# Questioning an Antibody Against a Bacterial Epimerase

The target is dTDP-4-dehydrorhamnose 3,5-epimerase, from Bacteria.

Target sequence: MKFKSLNISGVYKIIPKKLKDTRGFFLRNICEKILKKNKINFNVKQCNLSFNKKKFTFRGFHYSTNKHQENKILCVVNGKIENHIIDLRKNSKTFLKKTKVILDSKNNNLIYIPSGCANGFLTLENDTLVHYYMDNFFSENSKVYKGFRFDDPLFTIKFRKQPLIISKKDKEYKNITLY

Starting antibody, heavy-chain then light-chain variable domain, each numbered sequentially from its own first residue: VH: DVQLQESGPSLVKPSQTLSLTCSVTGDDVGLAMWSWIRKFPGNRLEYMGYVYFSGRTRYNPSLKSRISITRDTSKNQYYLDLNSVTTEDTATYYCANGDLEYWGQGTLVTVSA VL: DIVLTQSPATLSVTPGNSVSLSCRASQSVSENFHWYQQKSHESPRLLIKYVSERASGIPSRFRGRGRGTRFRLSINSVETEDFGMYFCQQDLGDLDTFGGGTKLEIK

Predicted complex (target, then binder):
């Protein structure tokens, strides 16, 4: 299992080791011991599935406030996504940096996203199944979660395609306000 | 698969406007990002700019006052206009999709008196 | 502006030998870094995307690696069809940029 730093502090691409034989492959998707050896303190508290029937479905941009720490590890079980991350941690040396990572069911790569980074993804295939892990429980206090529009002009995110399916909640976000 | 084809004049006089068309098949011009790139005689590539599906444009700063990229979604075409050309604008011009995975065949444009 | 600097400008090689091309970015481009090949009278062709992923139909003798600001393209056992221009490109910034190119030519 390899860990690659990106241009955002604390964001890692995780490349699992595939053990192949005539049946297919086996890999460890999440192992807290391996994560700890790589200085990632991530204790799984909740796992979620996100099924996206149509390609060009967008989810995001979402982040939690510093009052609710929630790190995520995200992978694609079936299909393909264009995953976008923006650093909104005001004290980060990479504040406002952005990156794009392609995740799919062929590479089985995962992305570690620290709390305070915004995440959004665009599906590139029908029937895309995203599986992600959180090291905290979903908070019932909705005020600890924030979002902003996919077309927010501050970030100039370049999507491969226009998002065609966006939830009402995600459409109703406003552009981000920074201090 | 996506196919792109450039069309327009092969010879343009100095001070005039160079105008090129990219015809696209296999994708919707109104729903994606589209680029113009040129290659100078010395084999140097220059990214000229893009038009985004929102209508947003971004241009290379070296061309900013002279370049315009527009589109016509009803014809599934997008366009390059480069004003006030000089002999230094002689190049092969390419249209390409936003990921630069699909390219047109390229069209040589010579700027000469 | 993210500047990409390729070296060397020209590589002369005998078919069957291996080569390595370098590209340096003026700032981190994360993994938003790609390699293109352009043969005479052809359009540029995507070779390697996202640092190390070969594009569809690209032979395994082409390998990309690197991180952050330093990237390399290796061609193991160069074949005669490999001669031409090679460009690095980044798409992390608001505008893409290309390196100056490396010409791979027969020795």

Both the structures and the effects described here are computed, with each predicted complex judged at its binding interface, and nothing has been measured.

## Light-chain p.Leu92Gly

Light-chain Leu92 sits in the third light-chain loop, where it makes only slight contact with the target's Asn7, Lys98 and Thr99. If the change p.Leu92Gly removes the whole side chain, does the interface notice?

It does: computed binding goes down, and the starting design remains the baseline. Gly92 keeps only a faint touch on the target's Lys98. Nearby, light-chain Asp91 loses the hydrogen bond its backbone makes to the target's Lys158. A likely reason is that leucine's greasy bulk fills space that glycine leaves empty, so even a lightly touching side chain can matter.

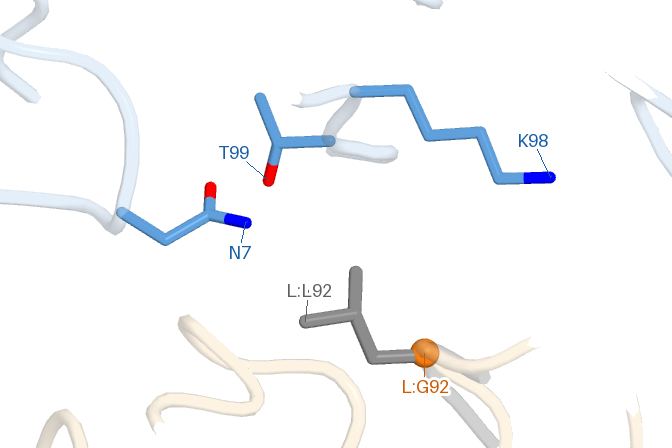
Close-up of light-chain p.Leu92Gly, with the old side chain in gray, the new one in orange and the target's Asn7, Lys98 and Thr99 in blue. Each close-up shows one of several predicted models, with close polar atoms joined by dashes; the text counts only contacts that most of the models share.

## Heavy-chain p.Ala32Asn with p.Phe53Tyr

Now take two changes at once. Heavy-chain Ala32, in the first loop, grazes the target's Arg160 and Lys161, and p.Ala32Asn gives it a larger, polar side chain. Heavy-chain Phe53, in the second loop, lies against the target's Phe159, Lys161, Gln162 and Pro163, and p.Phe53Tyr adds a hydroxyl to its ring. Would you expect the extra polarity to pay?

The pair is predicted to be harmful, so the baseline stands. Asn32 does settle against the target's Lys161, and light-chain Asp94 gains contact with Thr156. Tyr53, however, keeps only Gln162 and Pro163 of phenylalanine's four partners. That shrunken contact may explain the loss, but the changes arrive together, and neither can be blamed alone.

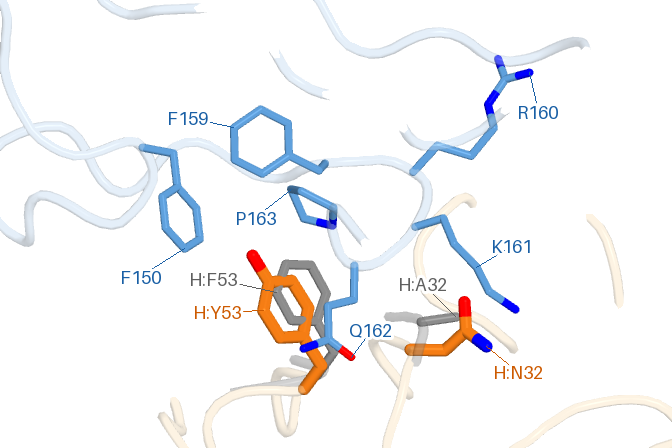
Close-up of heavy-chain p.Phe53Tyr and p.Ala32Asn, with the target's Phe150, Phe159, Arg160, Lys161, Gln162 and Pro163.

## Heavy-chain p.Met33Tyr

Heavy-chain Met33, also in the first loop, rests against one target residue, Lys158. What happens when p.Met33Tyr swaps this flexible, greasy side chain for a broad aromatic ring?

Computed binding goes up, and this mutant becomes the baseline. Tyr33 still lies against the target's Lys158 and now reaches Phe159 and Arg160 as well. The backbone hydrogen bond from light-chain Asp91 to Lys158 disappears, yet the balance is favorable. The larger aromatic surface probably suits this patch, which offers both another ring and long, positively charged side chains.

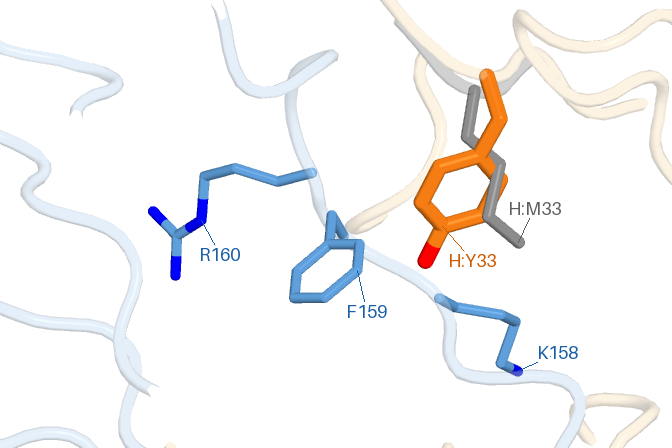
Close-up of heavy-chain p.Met33Tyr, with the target's Lys158, Phe159 and Arg160.

## Heavy-chain p.Asp27Tyr

Can the same kind of side chain serve a few positions earlier? Heavy-chain Asp27, in the first loop, forms a salt bridge with the target's Lys161. The change p.Asp27Tyr trades its negative charge for an aromatic ring.

This time computed binding goes down by a large margin, and the Tyr33 design stays the baseline. Tyr27 does touch the target's Lys161, but the salt bridge is gone, and heavy-chain Tyr33 loses its contact with Arg160. The inference is that a positively charged lysine is better answered here by an opposite charge than by surface contact.

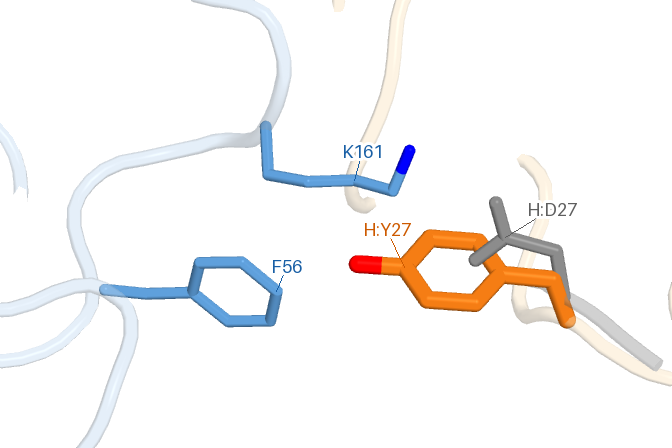
Close-up of heavy-chain p.Asp27Tyr, with the target's Phe56 and Lys161.

## Heavy-chain p.Asp27Ser with p.Tyr50Gln

Suppose position 27 becomes small instead, while a second position changes too. With p.Asp27Ser, the acid that pairs with the target's Lys161 becomes a short, neutral side chain. With p.Tyr50Gln, a second-loop tyrosine lying against the target's Lys158 becomes a polar chain without a ring. How much can the interface absorb?

Very little, it seems: the double mutant is predicted to be strongly harmful, and the baseline does not move. The model cannot place this complex with confidence, so no new contacts can be read from it. Losing a charge and an aromatic ring together is a plausible cause, but this mutant cannot divide the damage between them.

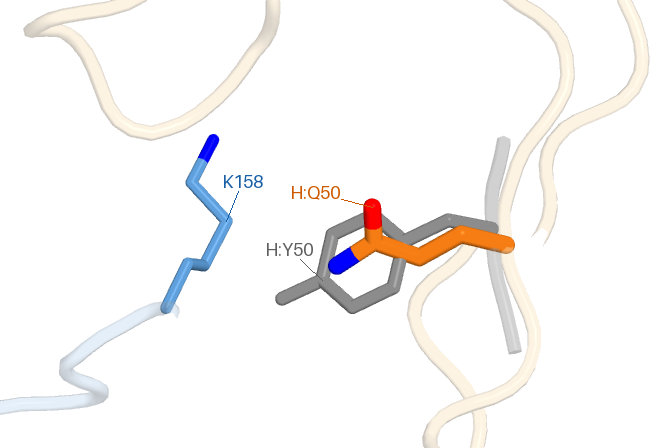
Close-up of heavy-chain p.Tyr50Gln, laid onto the earlier design's pose, with the target's Lys158.

## Heavy-chain p.Tyr50Val

What does heavy-chain position 50 do on its own? Tyr50 lies against the target's Lys158, and p.Tyr50Val replaces it with a much smaller, greasy side chain while Asp27 stays in place.

Computed binding again falls far, so the baseline is kept. Val50 has no lasting contact with the target. The disturbance spreads: heavy-chain Tyr52 loses its side-chain hydrogen bonds to the backbone of the target's Ile157 and Phe159, and heavy-chain Arg56 loses contact with Thr156. A new contact between heavy-chain Leu31 and the target's Leu164 does not make up for this. Valine is probably too small to fill tyrosine's place.

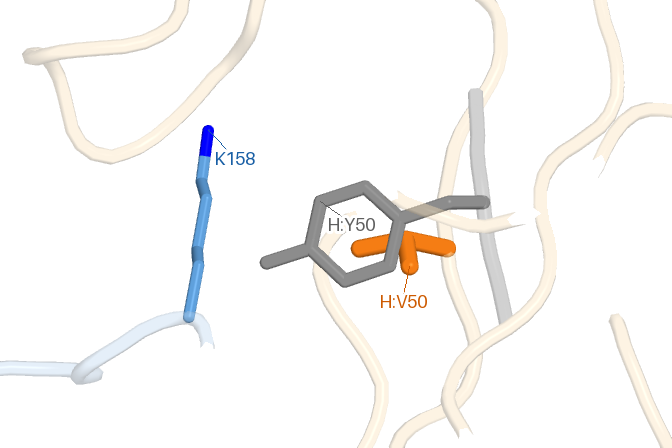
Close-up of heavy-chain p.Tyr50Val, with the target's Lys158.

## Light-chain p.Ser30Pro

Over on the light chain, Ser30 in the first loop touches the target's Asn7 and hydrogen-bonds to Thr99. The change p.Ser30Pro brings in a rigid ring that is greasier than serine. Is more contact surface a fair exchange for the hydrogen bond?

Not by this prediction: computed binding goes down, and the baseline holds. Pro30 touches both Leu6 and Asn7 of the target, but the bond to Thr99 is lost, and heavy-chain Tyr33 no longer contacts Arg160. Proline's stiffness may suit this loop poorly, though the contacts alone do not prove it.

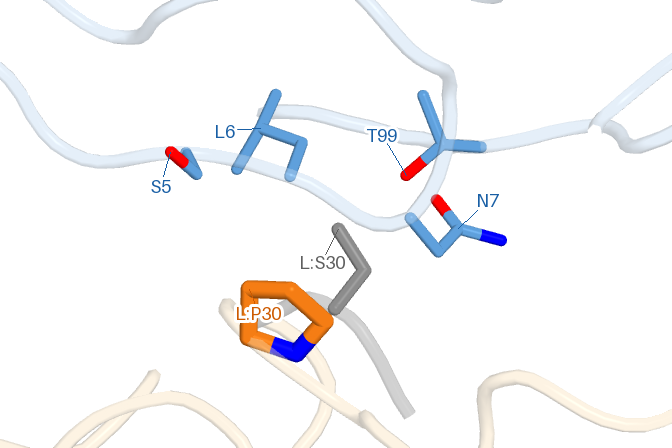
Close-up of light-chain p.Ser30Pro, with the target's Ser5, Leu6, Asn7 and Thr99.

## Light-chain p.Glu31Tyr

Next door, light-chain Glu31 forms salt bridges with the target's Lys4 and Lys13 and also lies against Leu6. If p.Glu31Tyr supplies an aromatic ring in place of the acid, can contact stand in for charge?

The change is predicted to be harmful, and the baseline remains. Tyr31 rests on the target's Lys4 and Leu6, but both salt bridges are gone, as is the neighboring hydrogen bond from light-chain Ser30 to Thr99. Between two lysines, the missing negative charge is the likeliest reason.

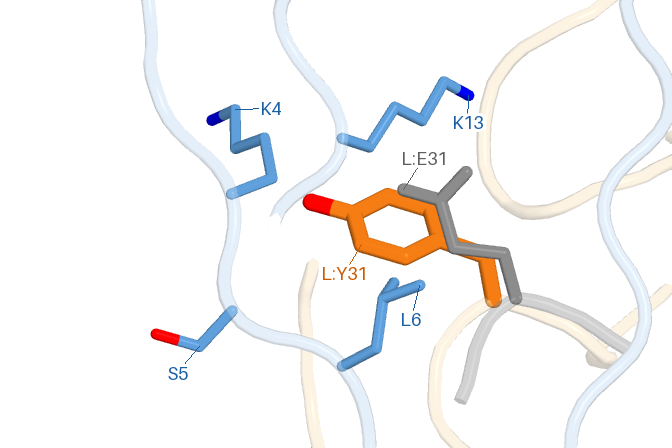
Close-up of light-chain p.Glu31Tyr, with the target's Lys4, Ser5, Leu6 and Lys13.

## Heavy-chain p.Leu31Tyr

Heavy-chain Leu31 lies against the target's Gln162, and the two residues also share a hydrogen bond between their backbones. Does p.Leu31Tyr, with its larger side chain, improve on that?

Computed binding stays about level. The change looks harmless, but it earns no promotion, and the baseline keeps its leucine. Tyr31 retains everything leucine had and adds contact with the target's Leu164. Since the backbone bond does not depend on the side chain, it is unsurprising that it survives; why the added contact brings no gain is not clear from the structure.

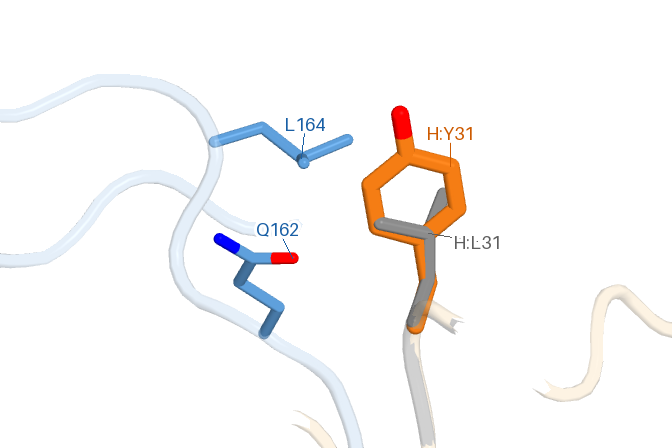
Close-up of heavy-chain p.Leu31Tyr, with the target's Gln162 and Leu164.

## Heavy-chain p.Asp27Thr

Return to heavy-chain Asp27 and its salt bridge with the target's Lys161. The change p.Asp27Thr removes the charge but leaves a small side chain able to hydrogen-bond. Is that enough?

It is not, for computed binding goes down, although less drastically than with tyrosine, and the baseline is unchanged. Thr27 does hydrogen-bond to the target's Lys161, while heavy-chain Tyr33 again loses Arg160. The result fits the idea that this lysine favors a full negative charge over a neutral partner.

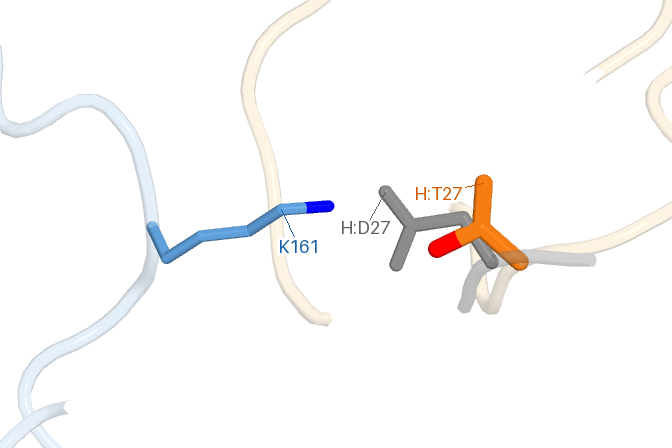
Close-up of heavy-chain p.Asp27Thr, with the target's Lys161.

## Light-chain p.Asn32Arg

Light-chain Asn32, in the first loop, uses its side chain to hydrogen-bond to the backbone of the target's Lys100. What should we expect when p.Asn32Arg puts a long, positively charged side chain there?

Computed binding goes down, and the baseline stays. Arg32 lies against the target's Lys100, but this places two positive charges close together, and the original hydrogen bond is lost. Elsewhere, light-chain Ser30 exchanges its bond to Thr99 for one to the backbone of Asn7, and heavy-chain Tyr33 loses both Phe159 and Arg160. Repulsion between like charges is the simplest explanation.

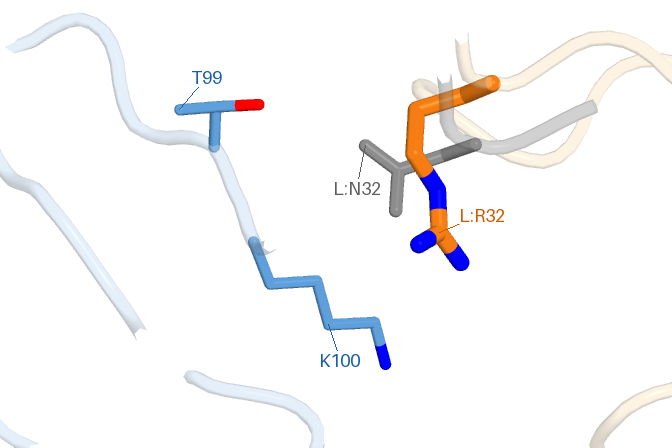
Close-up of light-chain p.Asn32Arg, with the target's Thr99 and Lys100.

## Heavy-chain p.Arg58Thr

Heavy-chain Arg58, in the second loop, only brushes the target's Thr156. If p.Arg58Thr shortens it and removes its charge, is anything lost?

Hardly anything: the change is predicted to be harmless, with computed binding about the same, and the baseline keeps its arginine. Thr58 has no lasting contact with the target. Presumably the arginine was contributing little at this edge.

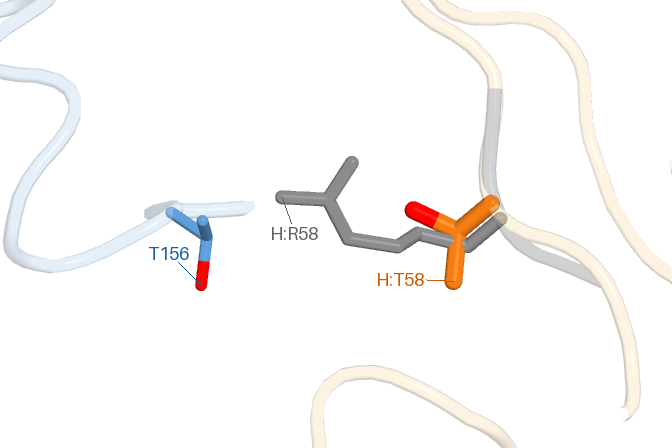
Close-up of heavy-chain p.Arg58Thr, with the target's Thr156.

## Heavy-chain p.Asp99Glu with light-chain p.Glu31Asp

Here two acids change length in opposite directions. Heavy-chain Asp99, in the third loop, forms a salt bridge with the target's Arg160, and p.Asp99Glu lengthens it. Light-chain Glu31 bridges the target's Lys4 and Lys13 and touches Leu6, and p.Glu31Asp shortens it. With every charge preserved, does length matter?

Computed binding goes up, and the double mutant becomes the baseline, carrying both changes forward. Glu99 keeps its salt bridge and gains closer contact with Arg160, whereas Asp31 keeps only the bridge to Lys13. Glutamate's extra reach may be what helps, but the changes were not separated, so the credit remains shared.

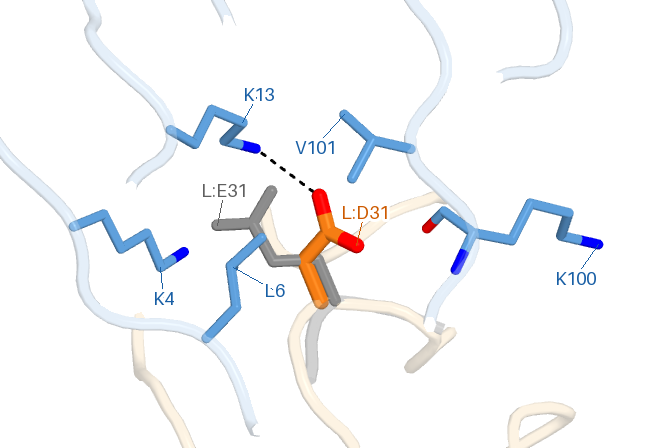
Close-up of light-chain p.Glu31Asp, with the target's Lys4, Leu6, Lys13, Lys100 and Val101.

## Light-chain p.Ser30Gly

Light-chain Ser30 still touches the target's Asn7 and hydrogen-bonds to Thr99. Proline did poorly here; what about p.Ser30Gly, which removes the side chain altogether?

Computed binding goes up, and this mutant is the new baseline. The gain comes despite thinner local contact: Gly30 merely grazes the target's Leu6 and Asn7, the bond to Thr99 is gone, and light-chain Leu92 loses contact with Thr99. Meanwhile light-chain Asp31 now lies against Lys13. Glycine's small size and flexibility may let the loop settle better, but the contacts do not fully explain the improvement.

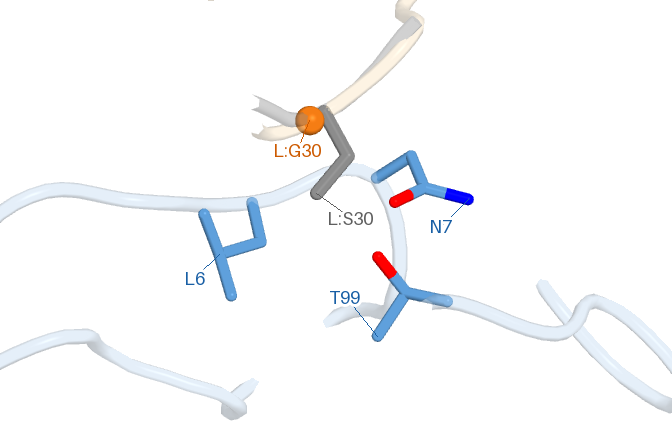
Close-up of light-chain p.Ser30Gly, with the target's Leu6, Asn7 and Thr99.

## Light-chain p.Asn32Gln

Light-chain Asn32 still hydrogen-bonds to the backbone of the target's Lys100. The change p.Asn32Gln keeps the same chemical group on a slightly longer arm. Does the extra length help, hurt or pass unnoticed?

It passes almost unnoticed: computed binding is about the same, and the baseline retains asparagine. Gln32 preserves the hydrogen bond and adds contact with the target's Lys100, while light-chain Leu92 gains contact with Lys98. A neutral, polar side chain seems to suit this place at either length.

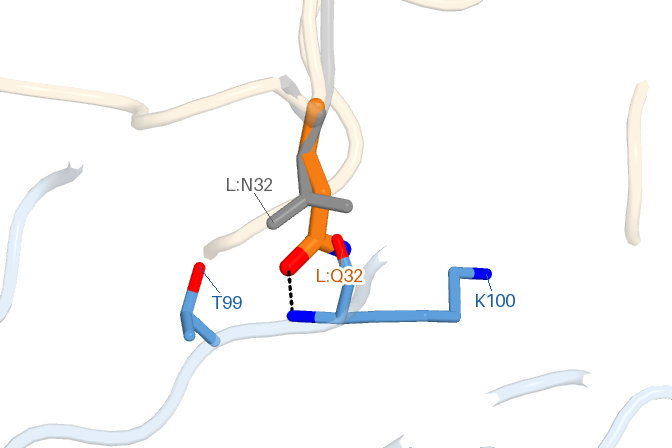
Close-up of light-chain p.Asn32Gln, with the target's Thr99 and Lys100.

## The design that remains

The overall best is the baseline set by light-chain p.Ser30Gly. It also carries heavy-chain p.Met33Tyr and p.Asp99Glu and light-chain p.Glu31Asp. Its computed binding is far better than the starting design's, and its interface is modelled with confidence.

Best design, heavy-chain then light-chain: VH: DVQLQESGPSLVKPSQTLSLTCSVTGDDVGLAYWSWIRKFPGNRLEYMGYVYFSGRTRYNPSLKSRISITRDTSKNQYYLDLNSVTTEDTATYYCANGELEYWGQGTLVTVSA VL: DIVLTQSPATLSVTPGNSVSLSCRASQSVGDNFHWYQQKSHESPRLLIKYVSERASGIPSRFRGRGRGTRFRLSINSVETEDFGMYFCQQDLGDLDTFGGGTKLEIK

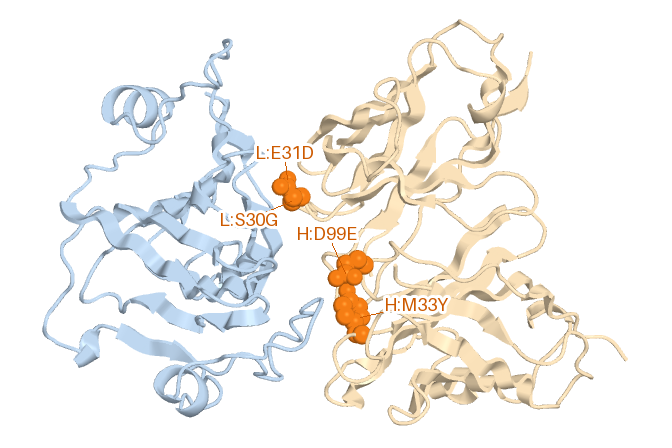
The whole final complex, with the target in pale blue, the binder in pale orange and the side chains that differ from the start shown as orange spheres.

## What this target wants from a binder

This target presents many lysines and an arginine, and the predictions favor meeting them with well-placed acids. Heavy-chain position 27 favors aspartate opposite the target's Lys161; tyrosine and threonine both do worse there. Light-chain position 31 favors an acid near Lys4 and Lys13 over tyrosine. Heavy-chain position 99 carries an acid opposite Arg160, with glutamate in the best design, though its benefit was never separated from that of light-chain Asp31. Light-chain Asp91 and Asp96 form salt bridges with Lys100 and Lys158 in the final model, but neither was tested by a change.

Aromatic side chains carry the middle of the heavy-chain surface. Tyrosine is favored over methionine at position 33 and over valine at position 50, both beside Lys158. Phe53 is best left alone for now, since its change to tyrosine was tried only alongside another.

On the light chain, position 30 favors glycine over serine, and serine over proline. Position 32 accepts asparagine or glutamine but not arginine, and position 92 favors leucine over glycine. Heavy-chain positions 31 and 58 tolerate the changes tried.

What the predictions advise against, then, is giving up an acid that faces a lysine, adding positive charge beside Lys100, or shrinking the tyrosine that covers Lys158. They also caution against counting contacts as a substitute for fit: several losing mutants gained a contact, and one winner lost a hydrogen bond.